An arginine on a short helix of the target, a transcriptional regulator, offers a binder both a positive charge to pair with and a long side chain to pack against. Beside it lie a loop and a strand that carry nonpolar and basic residues. The binder is an 86-residue miniprotein. All structures and all shifts in binding described here come from computation, not from experiment.

Target sequence: MKTYYPSLNCYPSSYPELSGKLLALLAKAPTEWFKPVVINPHFLDYGSVRTRNELKNLLAHGFIRHRAGKGYQLAIAPEEAVRLFAYRDSQTKARVIAQILHNGSTYARQFGGDTSQFLRAVRSLEEQGIIESSCLPVPTVPHIKRRVYTFTQRAKKQ

Starting binder: QRWEASDGRIIDVTSEEEILQTIDERIARAAREMRRDGLEERNIAVFFQDPEGNRFTIYVSITREGNRFRVRYIDLEGRLVIRIVN

Modelled complex:
Amino acid sequence: MKTYYPSLNCYPSSYPELSGKLLALLAKAPTEWFKPVVINPHFLDYGSVRTRNELKNLLAHGFIRHRAGKGYQLAIAPEEAVRLFAYRDSQTKARVIAQILHNGSTYARQFGGDTSQFLRAVRSLEEQGIIESSCLPVPTVPHIKRRVYTFTQRAKKQ
Amino acid sequence: QRWEASDGRIIDVTSEEEILQTIDERIARAAREMRRDGLEERNIAVFFQDPEGNRFTIYVSITREGNRFRVRYIDLEGRLVIRIVN
């Protein structure tokens, strides 16, 4: 089975922690289908409505698939699911990972948000060994450098 | 429309990240001052110098929209940046 990066026409929802936990659950048995009756008890603190809405968001972005009568199944590699939606609360880290998955790389201008928040997130991901960087000249202003972030080889294997 | 230079200082930079951080800091300062003084619009200029001594300026337009600010400027690659900040 070929692994394709899903379309990221929009970033994960207001609940990136829930998205990550849902993907982590499905990644434990990536060939199995999970009905809502199996999923919902793991997420009582979010409630069934939020859980269903987040499942629909993940489905719309290609991270999971749905089959009537069977439920939901992971549609990306299990190691990518765990990496993409880190269990803890940093929406900026999740967006950095999503941009690298979608574009192959990211940098501060491409990310487009608050630069200090971006820099803290990539520093943390670098310290964890998930991403690495190199400096390239900015097009049209070559004496100004741009730091470009990609996944490490270790993170790609996981 | 009148453009206000911060303090006229030229900021030596080597990286795009330094430029972007500086712009963010000046926007935040300008926004705080606009809230304090009841201003609806402000235009600022930030002066930079690269390692080879070439100077360039980023002009930032800030407009208050309720409890938030709309920020516009042209980046190093000539592309329009539009942001909403608090």

The arginine is the target's R109. Each variant is built on the incumbent, the best design so far, and is compared with it.

## Variant 1: positions 17, 21 and 24

Three mutations fall on the binder's first helix: E to L at position 17, Q to G at position 21 and D to Y at position 24. E17 packs against the target's L119 and hydrogen-bonds to the backbone of R147. Q21 lies against the target's T115 and L119 and hydrogen-bonds to S116, while D24 hydrogen-bonds to T115 near the like-charged D114.

The variant is a much poorer predicted binder. It cannot be placed reliably on the target, so its contacts are unknown. Losing several polar side chains while adding a helix-weakening glycine is a plausible cause, though the effects cannot be separated.

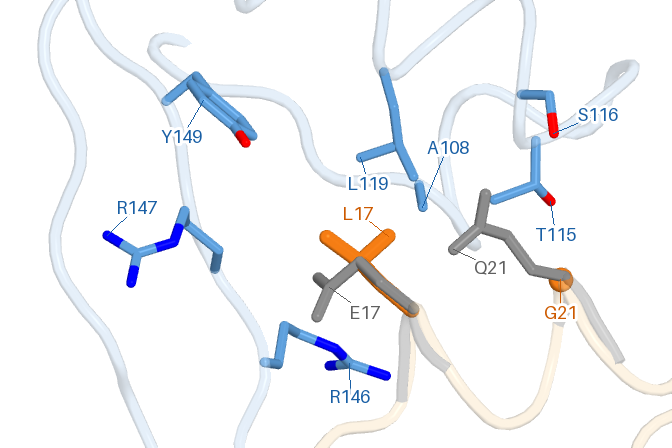
E to L at position 17 and Q to G at position 21, laid onto the incumbent's pose near the target's T115, S116, L119 and R147, with old side chains gray, new ones orange and target residues blue. In every panel, a dashed line is a polar contact in that particular model; the text counts only contacts that most of the models share.

## Variant 2: positions 17, 81 and 83

This variant combines E to Y at position 17, V to W at position 81 and R to S at position 83. E17 meets the target's L119 and R147. On the binder's fourth strand, V81 has no consistent contact and R83 only grazes the target's G112, G113 and D114.

A much poorer predicted binder results, again without a dependable pose. Tyrosine may be unable to reproduce the glutamate's hydrogen bond, but the strand mutations could also be responsible.

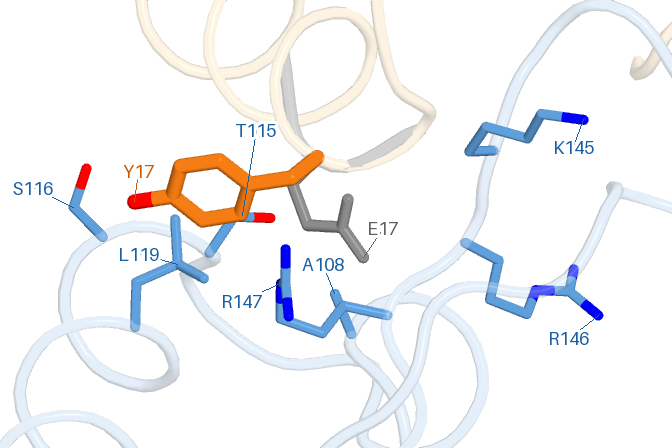
E to Y at position 17, laid onto the incumbent's pose near the target's L119, R146 and R147.

## Variant 3: positions 13, 20 and 79

The mutations are V to M at position 13, L to F at position 20 and R to L at position 79. The binder's L20 sits against the target's A108, R109 and T115. V13 brushes the target's I144, and R79 brushes R109.

Together they make a much poorer predicted binder. F20 keeps only R109, M13 still skims I144, and L79 has no lasting contact. The binder shifts, parting its Q21, D50 and P51 from the target's L119, I144 and H143, respectively. The rigid ring may fit poorly where leucine sat, although it is not tested alone.

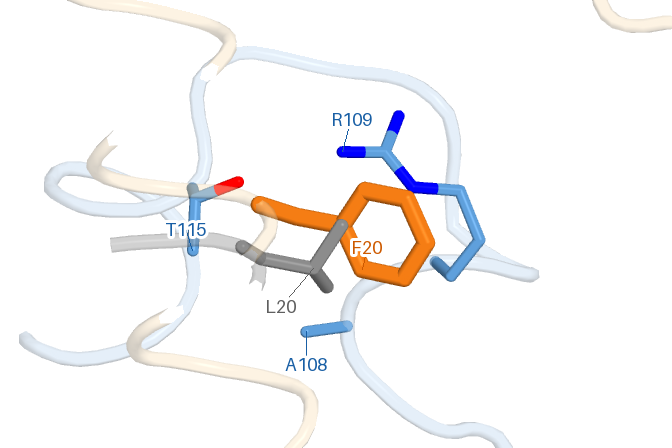
L to F at position 20, with the target's A108, R109 and T115.

## Variant 4: position 77

The single mutation is E to Y at position 77, a binder loop residue that forms a salt bridge with the target's R146.

This is a much poorer predicted binder than the incumbent. Y77 packs against the target's R109 and V138, but the salt bridge is gone. The binder's D75 also stops packing on R109, and Q21 no longer packs on T115 or L119. New nonpolar contact apparently cannot replace the charge pair, and the ring may unsettle the wider interface.

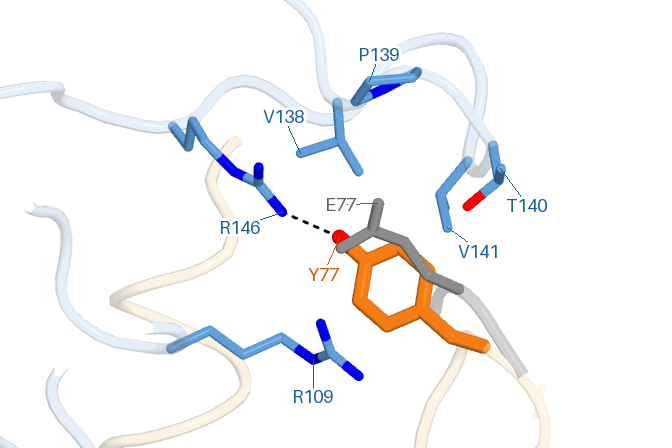
E to Y at position 77, with the target's R109, V138 and R146.

## Variant 5: positions 14, 21 and 50

Here T to F at position 14 accompanies Q to M at position 21 and D to S at position 50. The binder's T14 shares a backbone hydrogen bond with the target's K145. Q21 contacts the target's T115, S116 and L119, and D50 rests against H143 and I144.

The combination proves a much poorer predicted binder. M21 packs against all of glutamine's partners, but F14 loses the backbone bond and S50 hardly reaches H143 and I144. The binder's E16 gains packing on R146, while its L76 leaves V138. A looser hold on the target's H143 to K145 stretch is a likely explanation.

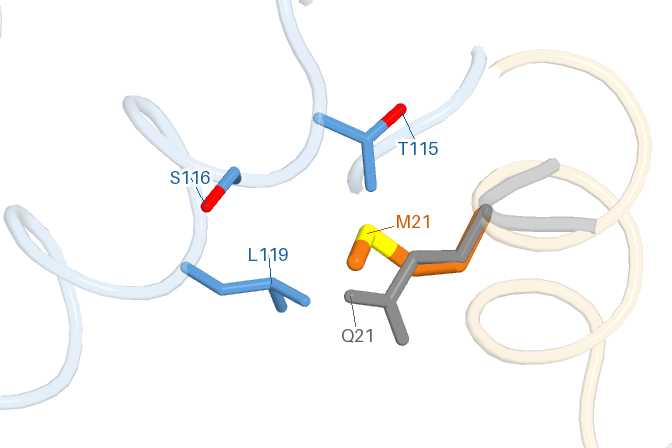
Q to M at position 21, with the old binder laid onto the new pose beside the target's T115, S116 and L119.

## Variant 6: position 80

L to G at position 80 alters a residue in the binder's fourth strand that has no regular contact with the target.

The variant is a comparable predicted binder, and the incumbent stays. G80 is likewise out of contact, which probably explains why removing the side chain matters little.

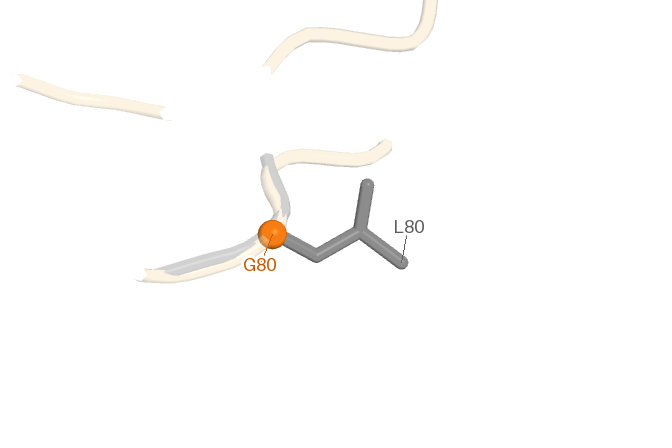
L to G at position 80, with the old binder laid onto the new pose and no target residue near enough to draw.

## Variant 7: position 79

The mutation is R to Q at position 79, where the binder's arginine lightly touches the target's R109.

The result is a better predicted binder, and it becomes the incumbent. Q79 touches R109 just as lightly, and the binder's E77 now packs against that arginine. Removing a positive charge beside R109 probably relieves repulsion. Leucine also removes the charge in variant 3, but any benefit there could be masked by the accompanying mutations.

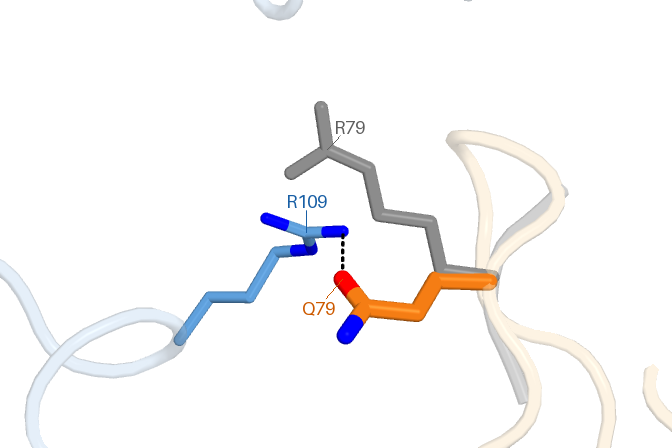
R to Q at position 79, with the old binder laid onto the new pose beside the target's R109.

## Variant 8: position 6

S to A at position 6 changes a binder loop residue that does not consistently meet the target.

As a predicted binder, the variant is about level with the incumbent and is not kept. A6 also stays clear of the target, so the lost hydroxyl seems to have no role at the interface.

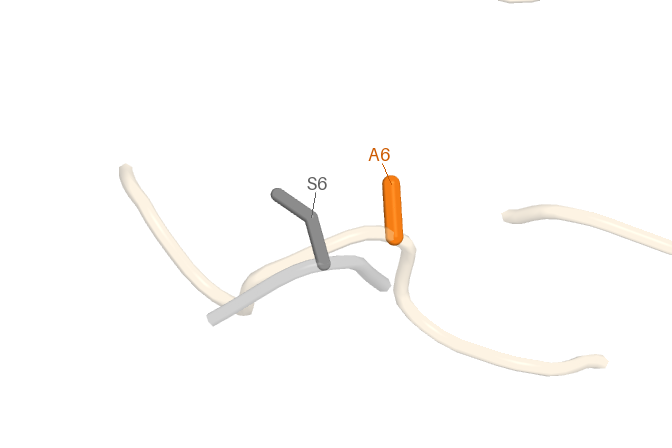
S to A at position 6, with no target residue close enough to show.

## Variant 9: position 17

The only mutation is E to T at position 17. The binder's glutamate packs on the target's L119 and hydrogen-bonds to the backbone of R147.

Threonine gives a much poorer predicted binder. It retains the L119 contact but loses the bond to R147, and the binder's Q21 loses its bond to S116. The glutamate's reach and hydrogen-bonding carboxylate appear to matter more than its packing, a reading consistent with the leucine and tyrosine of variants 1 and 2.

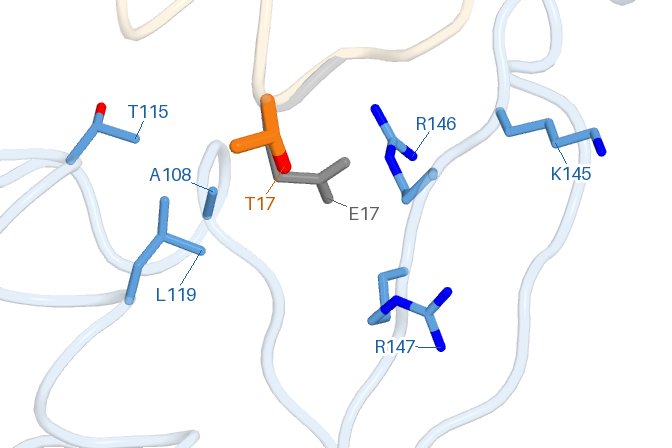
E to T at position 17, with the target's L119, R146 and R147.

## Variant 10: positions 14, 50 and 73

The variant carries T to S at position 14, D to Y at position 50 and Y to S at position 73. The binder's T14 bonds through its backbone to the target's K145, and D50 lies against H143 and I144. Y73, on the binder's third strand, has no persistent target contact.

It is a much poorer predicted binder, and no trustworthy pose emerges. Tyrosine at 50 may crowd the target's loop, or serine at 73 may weaken the binder's own fold, but no contacts are available to decide.

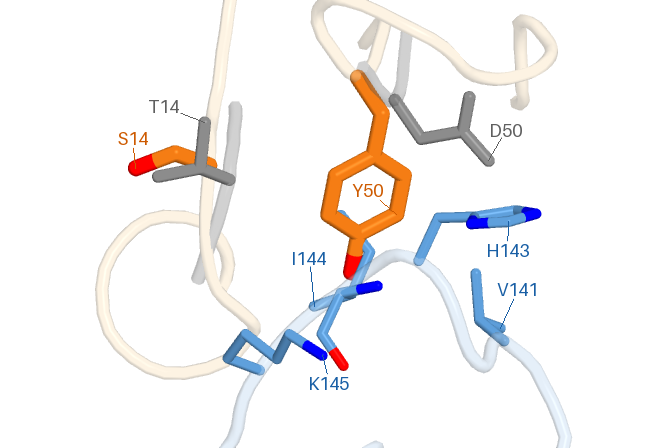
D to Y at position 50 and T to S at position 14, laid onto the incumbent's pose near the target's H143, I144 and K145.

## Variant 11: position 12

D to P at position 12 replaces a binder loop residue with no stable target contact.

The variant is neither a better nor a poorer predicted binder, so the incumbent remains. P12 makes no regular contact either, and the loop appears to accept proline's restricted backbone.

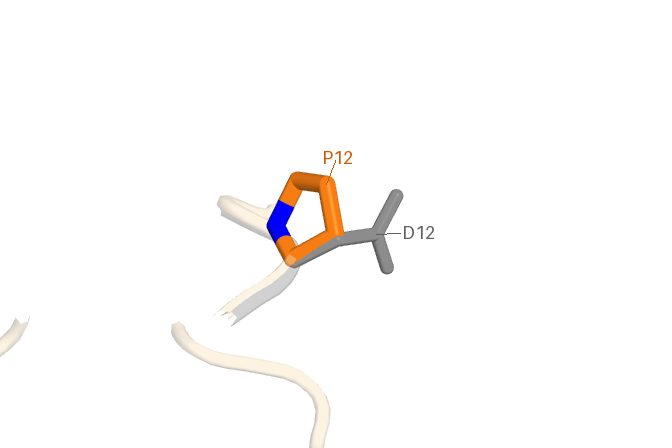
D to P at position 12, with no target residue within drawing range.

## Variant 12: positions 14, 21 and 73

The mutations are T to S at position 14, Q to L at position 21 and Y to W at position 73. The binder's T14 makes the backbone bond to the target's K145. Q21 packs on the target's T115 and L119 and hydrogen-bonds to S116, while Y73 is not in regular contact.

These yield a better predicted binder, and all three carry forward in the new incumbent. S14 preserves the backbone bond, L21 packs across T115, S116 and L119, and W73 stays off the target. The binder's L76 gains contact with I144, while E17 leaves L119 and E77 gives up packing and a salt bridge with R109.

Leucine may suit this partly nonpolar helical surface, and it also favors the binder's own helix. Credit remains shared, however, since no mutation is isolated and methionine touches the same residues in the much poorer variant 5.

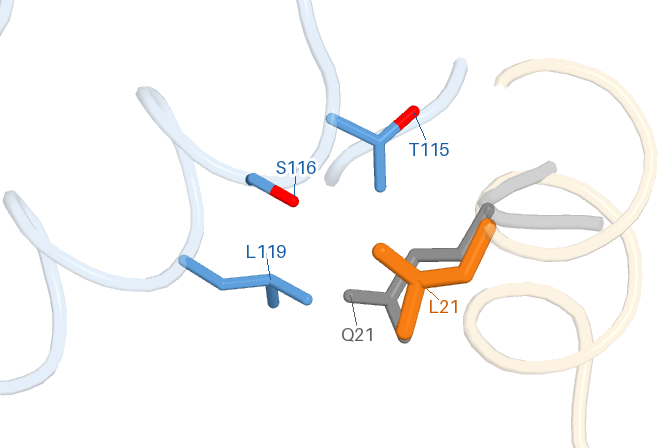
Q to L at position 21, with the target's T115, S116 and L119.

## Variant 13: position 16

E to H at position 16 changes a helix residue with several roles. The binder's E16 packs against the target's R109 and V138, shares a backbone hydrogen bond with K145 and forms a salt bridge with R146.

Histidine makes a poorer predicted binder. H16 keeps the packing and the backbone bond, but only packs against R146. The binder's E17 gains contact with R146, and its E77 loses P139. With so much preserved, the missing negative charge is the likeliest cause.

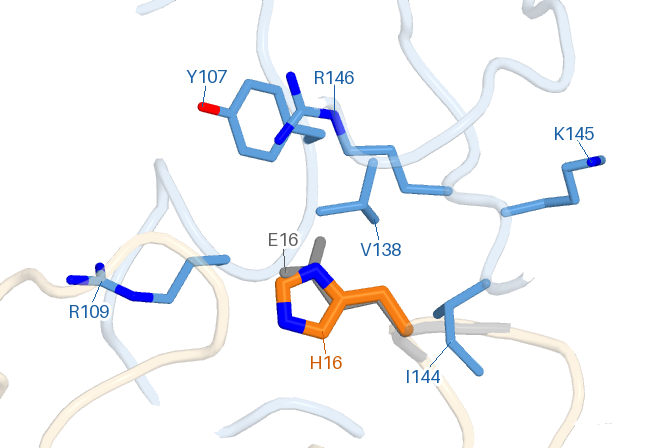
E to H at position 16, with the target's R109, V138, K145 and R146.

## Variant 14: positions 21, 76 and 83

This variant joins L to I at position 21, L to M at position 76 and R to L at position 83. The binder's L21 covers the target's T115, S116 and L119. L76 packs on the target's V138 and I144 and makes a backbone hydrogen bond to T140, and R83 rests on G113.

The outcome is a much poorer predicted binder. I21 loses S116, and L83 has no consistent contact. M76 keeps the bond to T140 but trades V138 and I144 for V141. Although the binder's E17 regains L119, packing thins at each mutated site, which suggests that side-chain shape matters as well as nonpolar character.

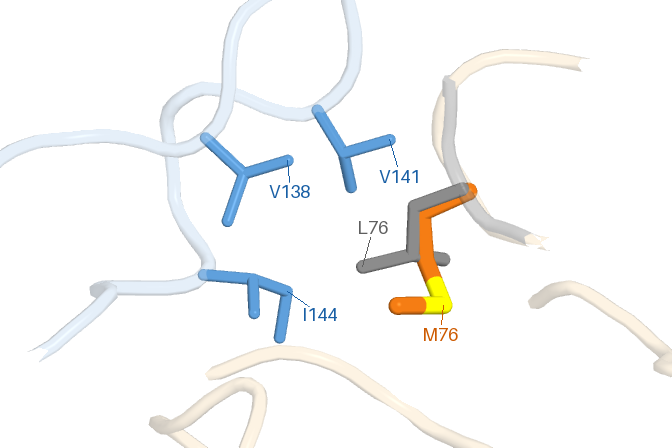
L to M at position 76, with the target's V138, V141 and I144.

## Variant 15: positions 13, 14 and 83

The mutations are V to F at position 13, S to Y at position 14 and R to N at position 83. The binder's V13 skims the target's I144, S14 holds the backbone bond to K145, and R83 packs on G113.

The variant is a poorer predicted binder. F13 still only skims I144, Y14 keeps the backbone bond, and N83 makes little contact with G113. The binder's E16 stops packing on R109, while E17 regains L119. The rings add no packing of their own and the lost contacts may contribute, but no single cause is clear.

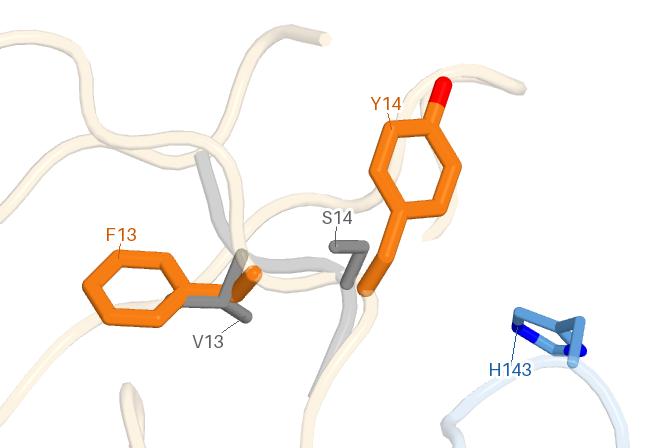
S to Y at position 14 and V to F at position 13, with the old binder laid onto the new pose near the target's H143.

## The final design and the target's preferences

The best design is variant 12, a much better predicted binder than the starting design, with a confidently modelled interface. It carries R to Q at position 79, T to S at position 14, Q to L at position 21 and Y to W at position 73.

Final binder: QRWEASDGRIIDVSSEEEILLTIDERIARAAREMRRDGLEERNIAVFFQDPEGNRFTIYVSITREGNRFRVRWIDLEGQLVIRIVN

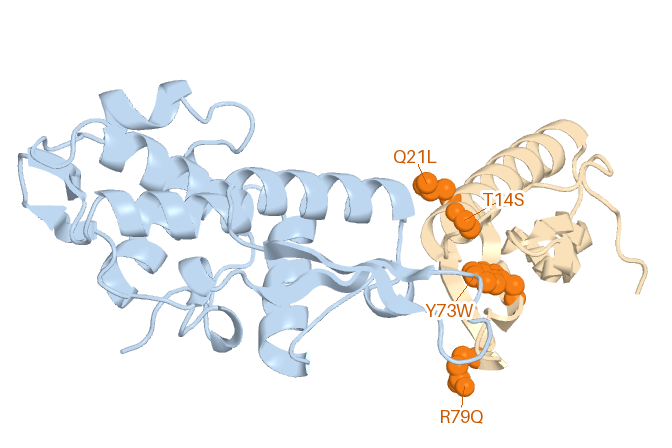
The whole final complex, with the target pale blue, the binder pale orange and side chains that differ from the start shown as orange spheres.

The predictions favor acidic side chains facing the target's basic residues, with the clearest support coming from single mutations. The binder's E16 and E77 pair with the target's R146, and E17 reaches the backbone of R147. Near the target's R109, which pairs with the binder's D75, neutral glutamine at position 79 is preferred to arginine.

Evidence elsewhere comes from combined mutations and is less certain. It favors leucines at binder positions 20 and 21 against the target's helical surface, and at 76 against V138 and I144. It also supports keeping a small residue at 14 with its backbone bond to K145, D24 bonded to T115, D50 against H143 and I144, and R83 on G113. Binder positions 6, 12 and 80 tolerate the mutations tried. The predictions disfavor giving up the interface glutamates, placing positive charge beside R109, and introducing aromatic rings where smaller side chains already fit against the target.